Reading a nanobody interface with a putative tail fiber protein

The target is the gp53-like C-terminal domain-containing protein, a putative tail fiber protein from Enterobacteriaceae, possibly just one domain of it: MSFFELSGIGTDNLIAKFPNGLIIQVFRRSFVNSATVAVPVITPTTYPTPFPSGLWGVFATKSTYAQVSMSCESATSTGFNIVTVLNTGAGGAATASSAYFIALGY

The starting binder is a 113-residue nanobody: DVQLVESGGGLVQPGGSLRLSCAASESISDDDNLAWYRQGPGEQRELVAVIFARDSTYYADSVKGRFTISRDNAKNMVYLLMSNLRPEDTAVYYCNRLDETPWGQGTQVTVSS

In silico complex, binder last:
């Protein structure tokens, strides 16, 4: 049996490939925060490497106090959209944020 | 750990054009979101434009239709083409990866008669 393959240690793009075909990717991406209440802003993004057979899911929790909701939308085997929507209040905090993402597929 | 150096600023008349350049010290990944910011006199730094993976873009409302961001990853360069410049565009312009520090020296753009 071949050993699993791990690349990108110490970078913003970690890829783990398992002998059974599972691929787990952990990556850091920046995105634009919505600046207008209820008006979404889309940051298109990509996985460190495309999933050859399919994406199971992509997940994140943002690591900022900015008053935006953030979601991972329209995911395919090559990428997805990071969507922010300003919730309530005055806005005007951070214009951009970063988060770590985890994507699983095969 | 990427160092970004801005250049191309100057004095220009209203309605004029100027192209800013940003040289990166390291390879720019296709996954990098690259941005121009500006800071006017007595103002907070504001986001002006972003170029995302696969070269889609985002612009602040104040510059839509007048500014164009682009990049050349082979040359490790980011550009901001500014057209139909107005006095309110006067600022120090900074280039960086989106939501990253530290900031470079910036390049001064002054729009005045």
């Amino acid at each position: 049996m071949s050993f699993f393959e791990l690349s990108g240690i110490g970078t913003d793009n970690l890829i783990a490939k398992f002998p059974n075909g599972l691929i787990i990717q952990v990556f850091r991406r920046s995105f634009v925060n919505s600046a207008t209440v209820a008006v979404p802003v889309i940051t298109p993004t990509t996985y460190p490497t495309p999933f050859p057979s399919g994406l199971w899911g992509v997940f994140a929790t943002k690591s900022t106090y900015a008053q935006v909701s953030m979601s991972c939308e329209s995911a395919t085997s090559t990428g997805f959209n990071i969507v922010t929507v300003l919730n309530t209040g005055a806005g005007g905090a951070a214009t951009a944020s970063s988060a770590y993402f985890i994507a699983l597929g095969y | 750990d990427v160092q970004l150096v801005e250049s191309g600023g100057g004095l220009v008349q209203p309605g004029g054009s100027l192209r800013l350049s940003c040289a990166a010290s390291e390879s720019i990944s296709d996954d990098d979101n690259l941005a121009w910011y500006r800071q006017g006199p007595g103002e907070q730094r504001e986001l002006v434009a972003v170029i995302f993976a696969r070269d889609s873009t985002y612009y602040a409302d104040s510059v839509k239709g007048r500014f164009t961001i682009s990049r050349d990853n082979a040359k490790n360069m980011v550009y901001l083409l500014m057209s139909n410049l107005r006095p309110e565009d006067t600022a120090v312009y900074y280039c960086n990866r989106l939501d990253e520090t530290p900031w470079g020296q910036g390049t001064q753009v002054t729009v005045s008669s």

The site spans target strand residues 30–32, 41–46 and 96–98, with loop residues 33, 35, 36 and 93–95. The nanobody meets it with all three CDR loops and with framework Leu47, which rests on target Val32 and Thr95. Numbering is sequential along each chain, not by an antibody scheme.

All structures and binding outcomes here are computed, not measured. Each mutant is built from the incumbent, the best design so far, and compared with it. Edited residues are always the binder's, and the residues they touch are the target's.

What follows from asparagine 33 to histidine, serine 56 to methionine and leucine 98 to asparagine? Asn33 hydrogen-bonds to the Ser30 backbone, and Ser56 grazes Pro44. Leu98, in CDR3, lies against Ser30, Phe31, Val32 and Ala96, and its backbone bonds to Ser30.

Prediction: The mutant ranks far lower, with no reliable pose. A polar amide may suit Leu98's largely nonpolar patch poorly, though any of the edits could contribute.

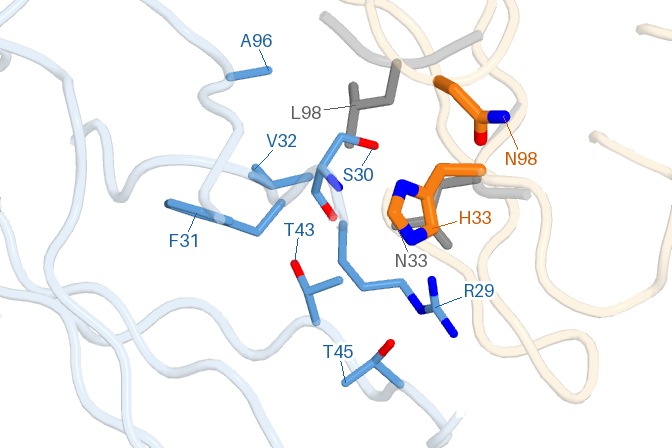
Leucine 98 to asparagine and asparagine 33 to histidine, overlaid on the earlier pose near Ser30, Phe31 and Val32, with old side chains gray, new ones orange and target residues blue. In every panel, a dashed line is a polar contact in that particular model; the description keeps to bonds found in a majority of the models.

How does leucine 98 to arginine fare with aspartate 99 to glutamate? Next to Leu98's patch, Asp99 touches Ala96 and Ser97 and hydrogen-bonds to Ser98, including its backbone.

Prediction: Binding is predicted to be severely impaired, and placement is uncertain. Arginine brings charge to a greasy surface, while glutamate may overreach Ser98.

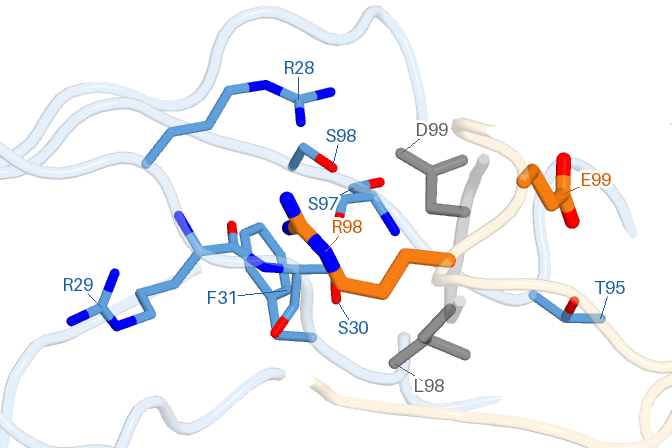
Leucine 98 to arginine and aspartate 99 to glutamate, overlaid on the earlier pose near Phe31 and Ser98.

What about alanine 53 to asparagine with aspartate 99 to threonine? Ala53 has no lasting contact, while Asp99 holds Ser98.

Prediction: A much weaker binder is expected, without a trustworthy pose. Short, branched threonine may be unable to reproduce aspartate's hydrogen bonds.

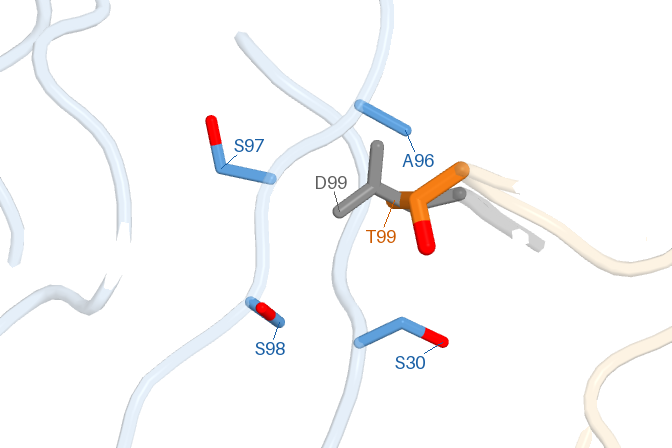
Aspartate 99 to threonine beside Ala96, Ser97 and Ser98.

What happens with phenylalanine 52 to tyrosine and arginine 54 to asparagine, both in CDR2? Phe52 covers Val32, Thr43 and Pro44, and Arg54 only brushes Thr45, Thr46 and Thr78.

Prediction: The pair is computed to be favorable, giving a new incumbent. Tyr52 keeps the ring's contacts, and Asn54 settles against Pro44. Binder Leu47 and Tyr58 now reach Ala94, Leu47 also through a backbone hydrogen bond. Replacing the long arginine may let the nanobody seat more closely.

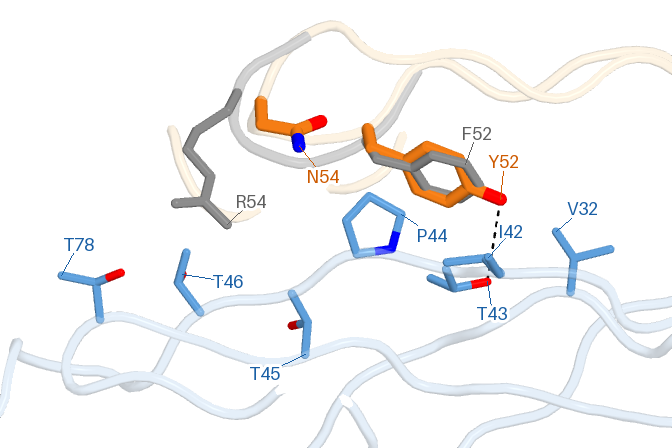
Phenylalanine 52 to tyrosine and arginine 54 to asparagine near Val32, Thr43 and Pro44.

How do valine 50 to isoleucine and tyrosine 58 to glutamate compare? Val50 skims Val32, and Tyr58 lies across Val32, Val41 and Ala94.

Prediction: This mutant falls far down the ranking and has no dependable pose. Trading a ring for a carboxylate against nonpolar side chains is a plausible cause.

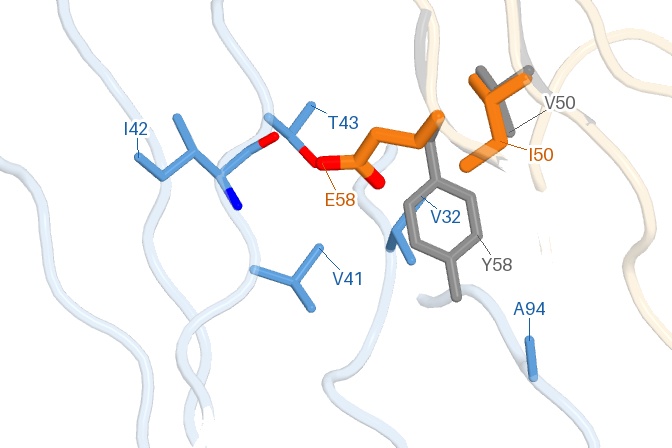
Tyrosine 58 to glutamate and valine 50 to isoleucine, overlaid on the earlier pose near Val32, Val41 and Ala94.

What comes of tyrosine 52 to phenylalanine with threonine 101 to glutamate? Tyr52 sits on Val32, Thr43 and Pro44, while Thr101 makes no steady contact.

Prediction: The mutant is expected to be a stronger binder and becomes the incumbent. Phe52 touches the same residues, and Glu101 also stays clear, so the contacts leave the gain unexplained.

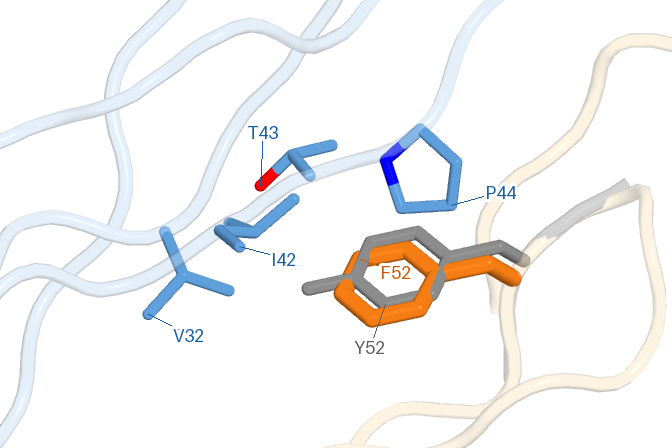
Tyrosine 52 to phenylalanine beside Val32, Thr43 and Pro44.

What is the effect of aspartate 31 to glutamate and serine 56 to glutamine? In the incumbent, Asp31 only grazes Thr46, as Ser56 does Pro44.

Prediction: The edits are computed to be unfavorable. Both contacts remain marginal and reveal no clear cause, although longer side chains may add flexibility without adding grip.

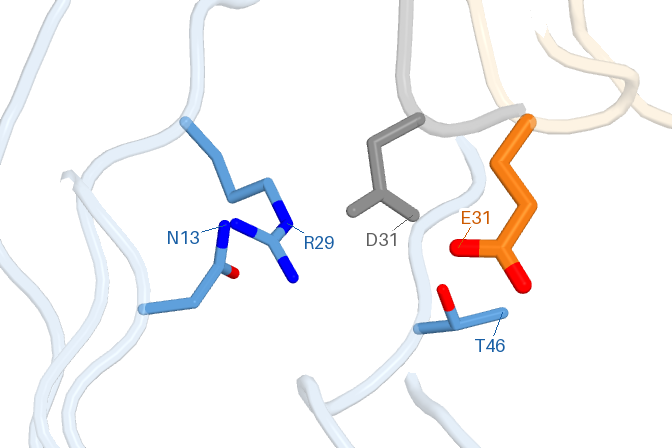
Aspartate 31 to glutamate near Arg29 and Thr46.

Where do asparagine 33 to valine and valine 50 to isoleucine lead? Asn33 now just brushes Ser30 and Thr43, and Val50 skims Val32.

Prediction: The mutant ranks much lower, its docking unresolved. Such light contacts explain little, but these residues may help shape the nanobody's binding face.

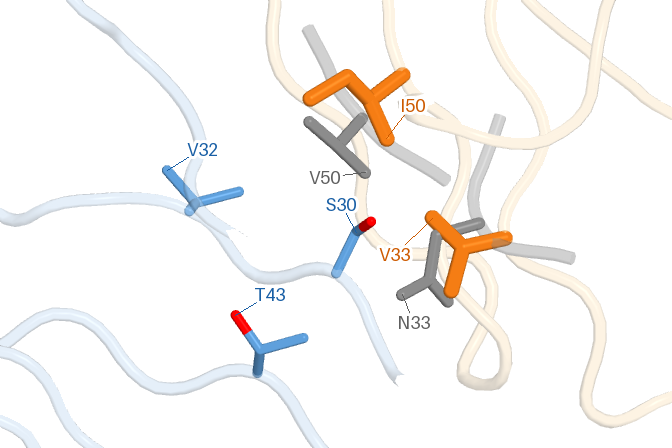
Asparagine 33 to valine and valine 50 to isoleucine near Ser30, Val32 and Thr43.

How does phenylalanine 52 to aspartate do with serine 56 to isoleucine? Phe52 spans Val32, Thr43 and Pro44, and Ser56 sits at the edge of Pro44.

Prediction: A large loss of binding is predicted, and no convincing complex forms. Aspartate probably leaves this surface uncovered while placing a charge beside it.

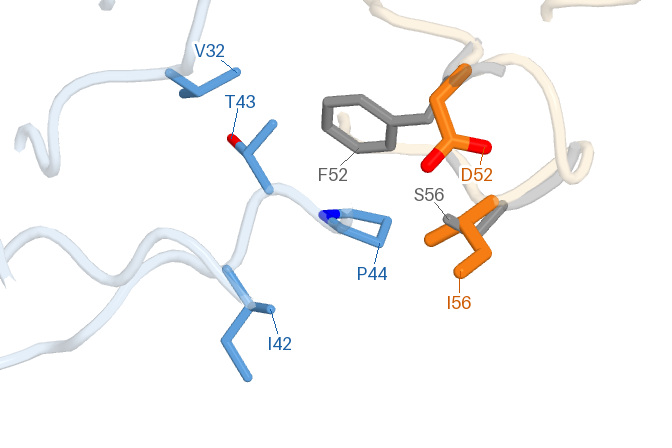
Phenylalanine 52 to aspartate and serine 56 to isoleucine, overlaid on the earlier pose near Val32 and Pro44.

What about phenylalanine 52 to isoleucine with tyrosine 58 to lysine? The rings share Val32, with Phe52 extending to Thr43 and Pro44, and Tyr58 to Val41 and Ala94.

Prediction: The combination is computed to be highly unfavorable, with no settled pose. Isoleucine is nonpolar but lacks a flat face, and lysine is charged, so either could spoil the packing.

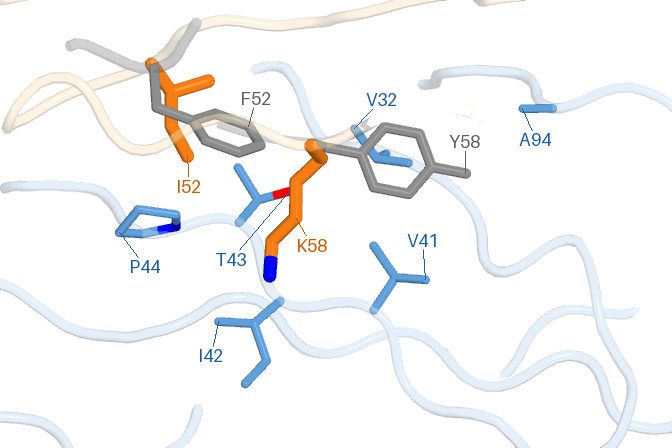
Phenylalanine 52 to isoleucine and tyrosine 58 to lysine, overlaid on the earlier pose near Val32, Val41 and Pro44.

What results from asparagine 54 to aspartate and leucine 98 to aspartate? Asn54 leans on Pro44, and Leu98 on Ser30, Phe31, Val32 and Ala96.

Prediction: The mutant is expected to be a far weaker binder and cannot be placed reliably. Burying a carboxylate at position 98 would likely be costly.

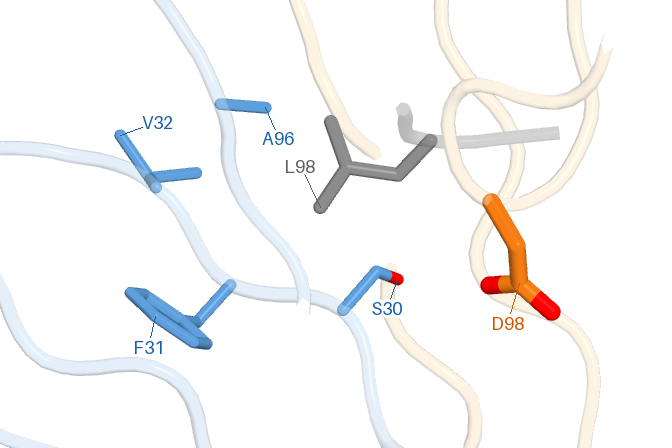
Leucine 98 to aspartate, overlaid on the earlier pose near Phe31, Val32 and Ala96.

How do alanine 53 to isoleucine, aspartate 99 to asparagine and glutamate 100 to aspartate fare? Ala53 has no regular partner, Asp99 touches Ala96 and Ser97 and bonds to Ser98, and Glu100 forms a salt bridge with Arg28.

Prediction: The edits are predicted to improve binding, and the mutant takes over as incumbent. Ile53 packs against Pro44 and Thr45, and binder Asn33 gains a hydrogen bond to the Pro44 backbone. Asn99 keeps its packing and a bond to Ser98, though not the one to its backbone. The salt bridge disappears, as does binder Glu46's contact with Ala93. The added packing may outweigh these losses, but no edit is isolated.

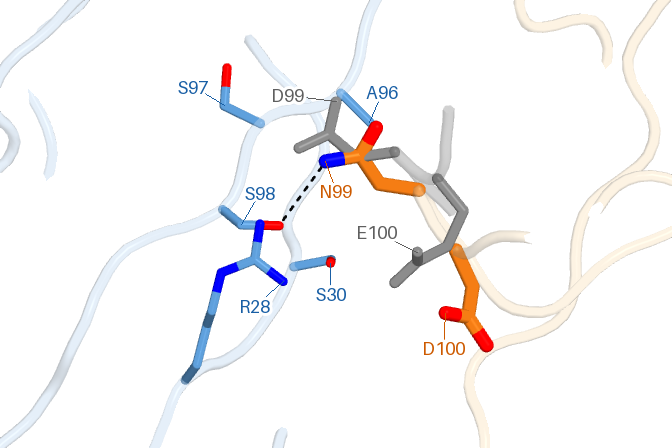
Aspartate 99 to asparagine and glutamate 100 to aspartate near Arg28 and Ser98.

What happens with phenylalanine 52 to tyrosine and tyrosine 58 to phenylalanine? Phe52 rests on Val32, Thr43 and Pro44, and Tyr58 on Val32, Val41 and Ala94.

Prediction: The swap ranks far lower. Both rings keep their partners, but binder Asn33 loses its bond to Pro44 and Leu47 leaves Thr95. Tyr52 was tolerated earlier, so Tyr58's hydroxyl may matter, or Tyr52 may fit this incumbent less well.

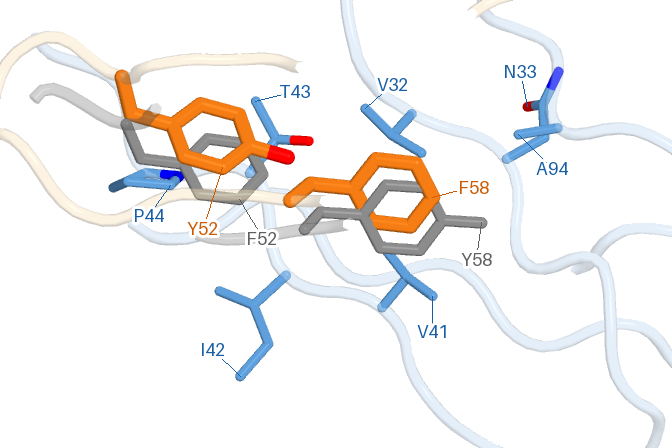
Phenylalanine 52 to tyrosine and tyrosine 58 to phenylalanine near Val32, Val41 and Pro44.

What follows from phenylalanine 52 to serine with asparagine 99 to glutamine? Phe52 covers Val32, Thr43 and Pro44, while Asn99 touches Ala96 and Ser97 and bonds to Ser98.

Prediction: Modelled binding is greatly impaired, and the pose is in doubt. Serine probably leaves a gap, and glutamine, like glutamate before it, may be too long.

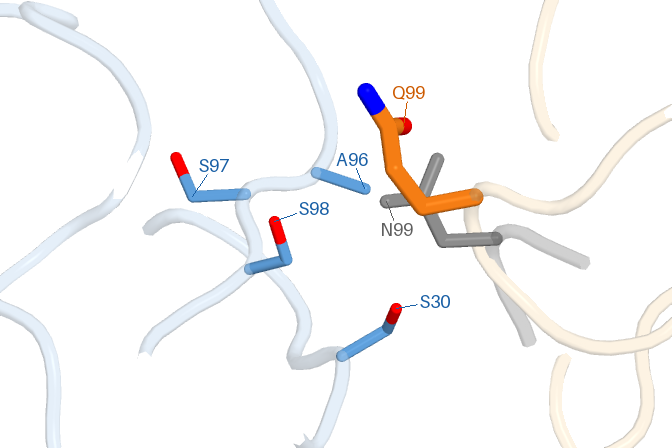
Asparagine 99 to glutamine beside Ala96, Ser97 and Ser98.

How do asparagine 54 to phenylalanine and tyrosine 58 to methionine compare? Asn54 contacts Pro44, and Tyr58 reaches Val32, Val41 and Ala94.

Prediction: A much weaker binder is expected. Phe54 only grazes Pro44, Met58 keeps the valines but misses Ala94, and binder Leu47 loses Thr95. Nonpolar character without the matching shape seems insufficient.

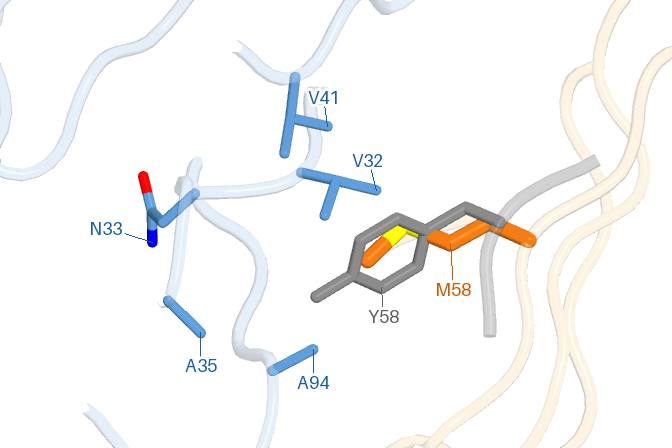
Tyrosine 58 to methionine near Val32, Val41 and Ala94.

What comes of phenylalanine 52 to tryptophan, leucine 98 to phenylalanine and asparagine 99 to tryptophan? Phe52 and Leu98 both press on Val32 and its neighbors, and Asn99 bonds to Ser98.

Prediction: The set is computed to be strongly unfavorable, yielding no credible pose. Every side chain grows, so crowding is a likely reason.

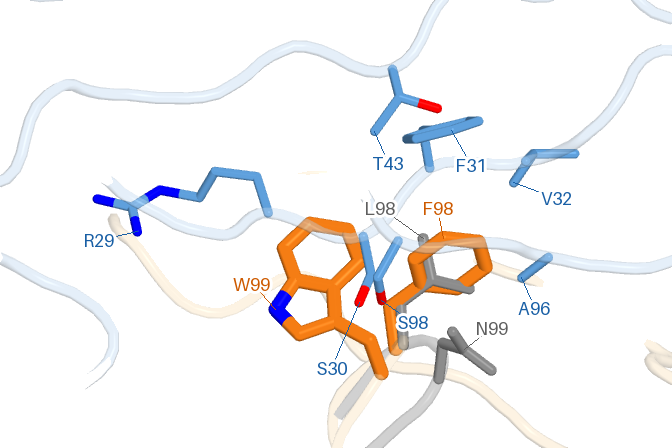
Asparagine 99 to tryptophan and leucine 98 to phenylalanine, overlaid on the earlier pose near Phe31, Ala96 and Ser98.

The best design carries alanine 53 to isoleucine, arginine 54 to asparagine, aspartate 99 to asparagine, glutamate 100 to aspartate and threonine 101 to glutamate. It ranks far higher than the start, and its interface is predicted with confidence.

Its sequence is: DVQLVESGGGLVQPGGSLRLSCAASESISDDDNLAWYRQGPGEQRELVAVIFINDSTYYADSVKGRFTISRDNAKNMVYLLMSNLRPEDTAVYYCNRLNDEPWGQGTQVTVSS

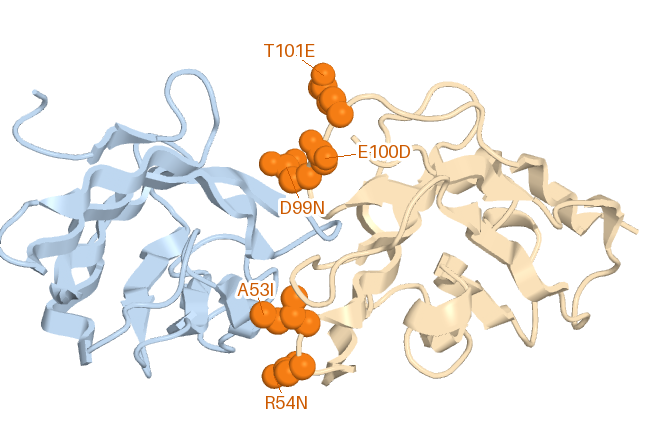
The whole final complex, with the target pale blue, the binder pale orange and side chains that differ from the start as orange spheres.

The predictions favor close, largely nonpolar packing around target Val32, supplied by binder Leu47, Phe52, Tyr58 and Leu98. Position 52 suits a ring of phenylalanine's size, with tyrosine tolerated in one setting, and every mutant replacing Tyr58 or Leu98 ranks far lower. Around target Pro44, the favored arrangement is nonpolar Ile53, compact Asn54 and a hydrogen bond from Asn33. Position 99 suits a short polar side chain, aspartate or asparagine, that can bond to target Ser98, while the salt bridge to target Arg28 appears dispensable.

The predictions disfavor charged or small polar residues at 52, 58 and 98, extra bulk at 98 and 99, and mutants containing Ile50. Because every mutant combines edits, these preferences are inferences from the overall pattern.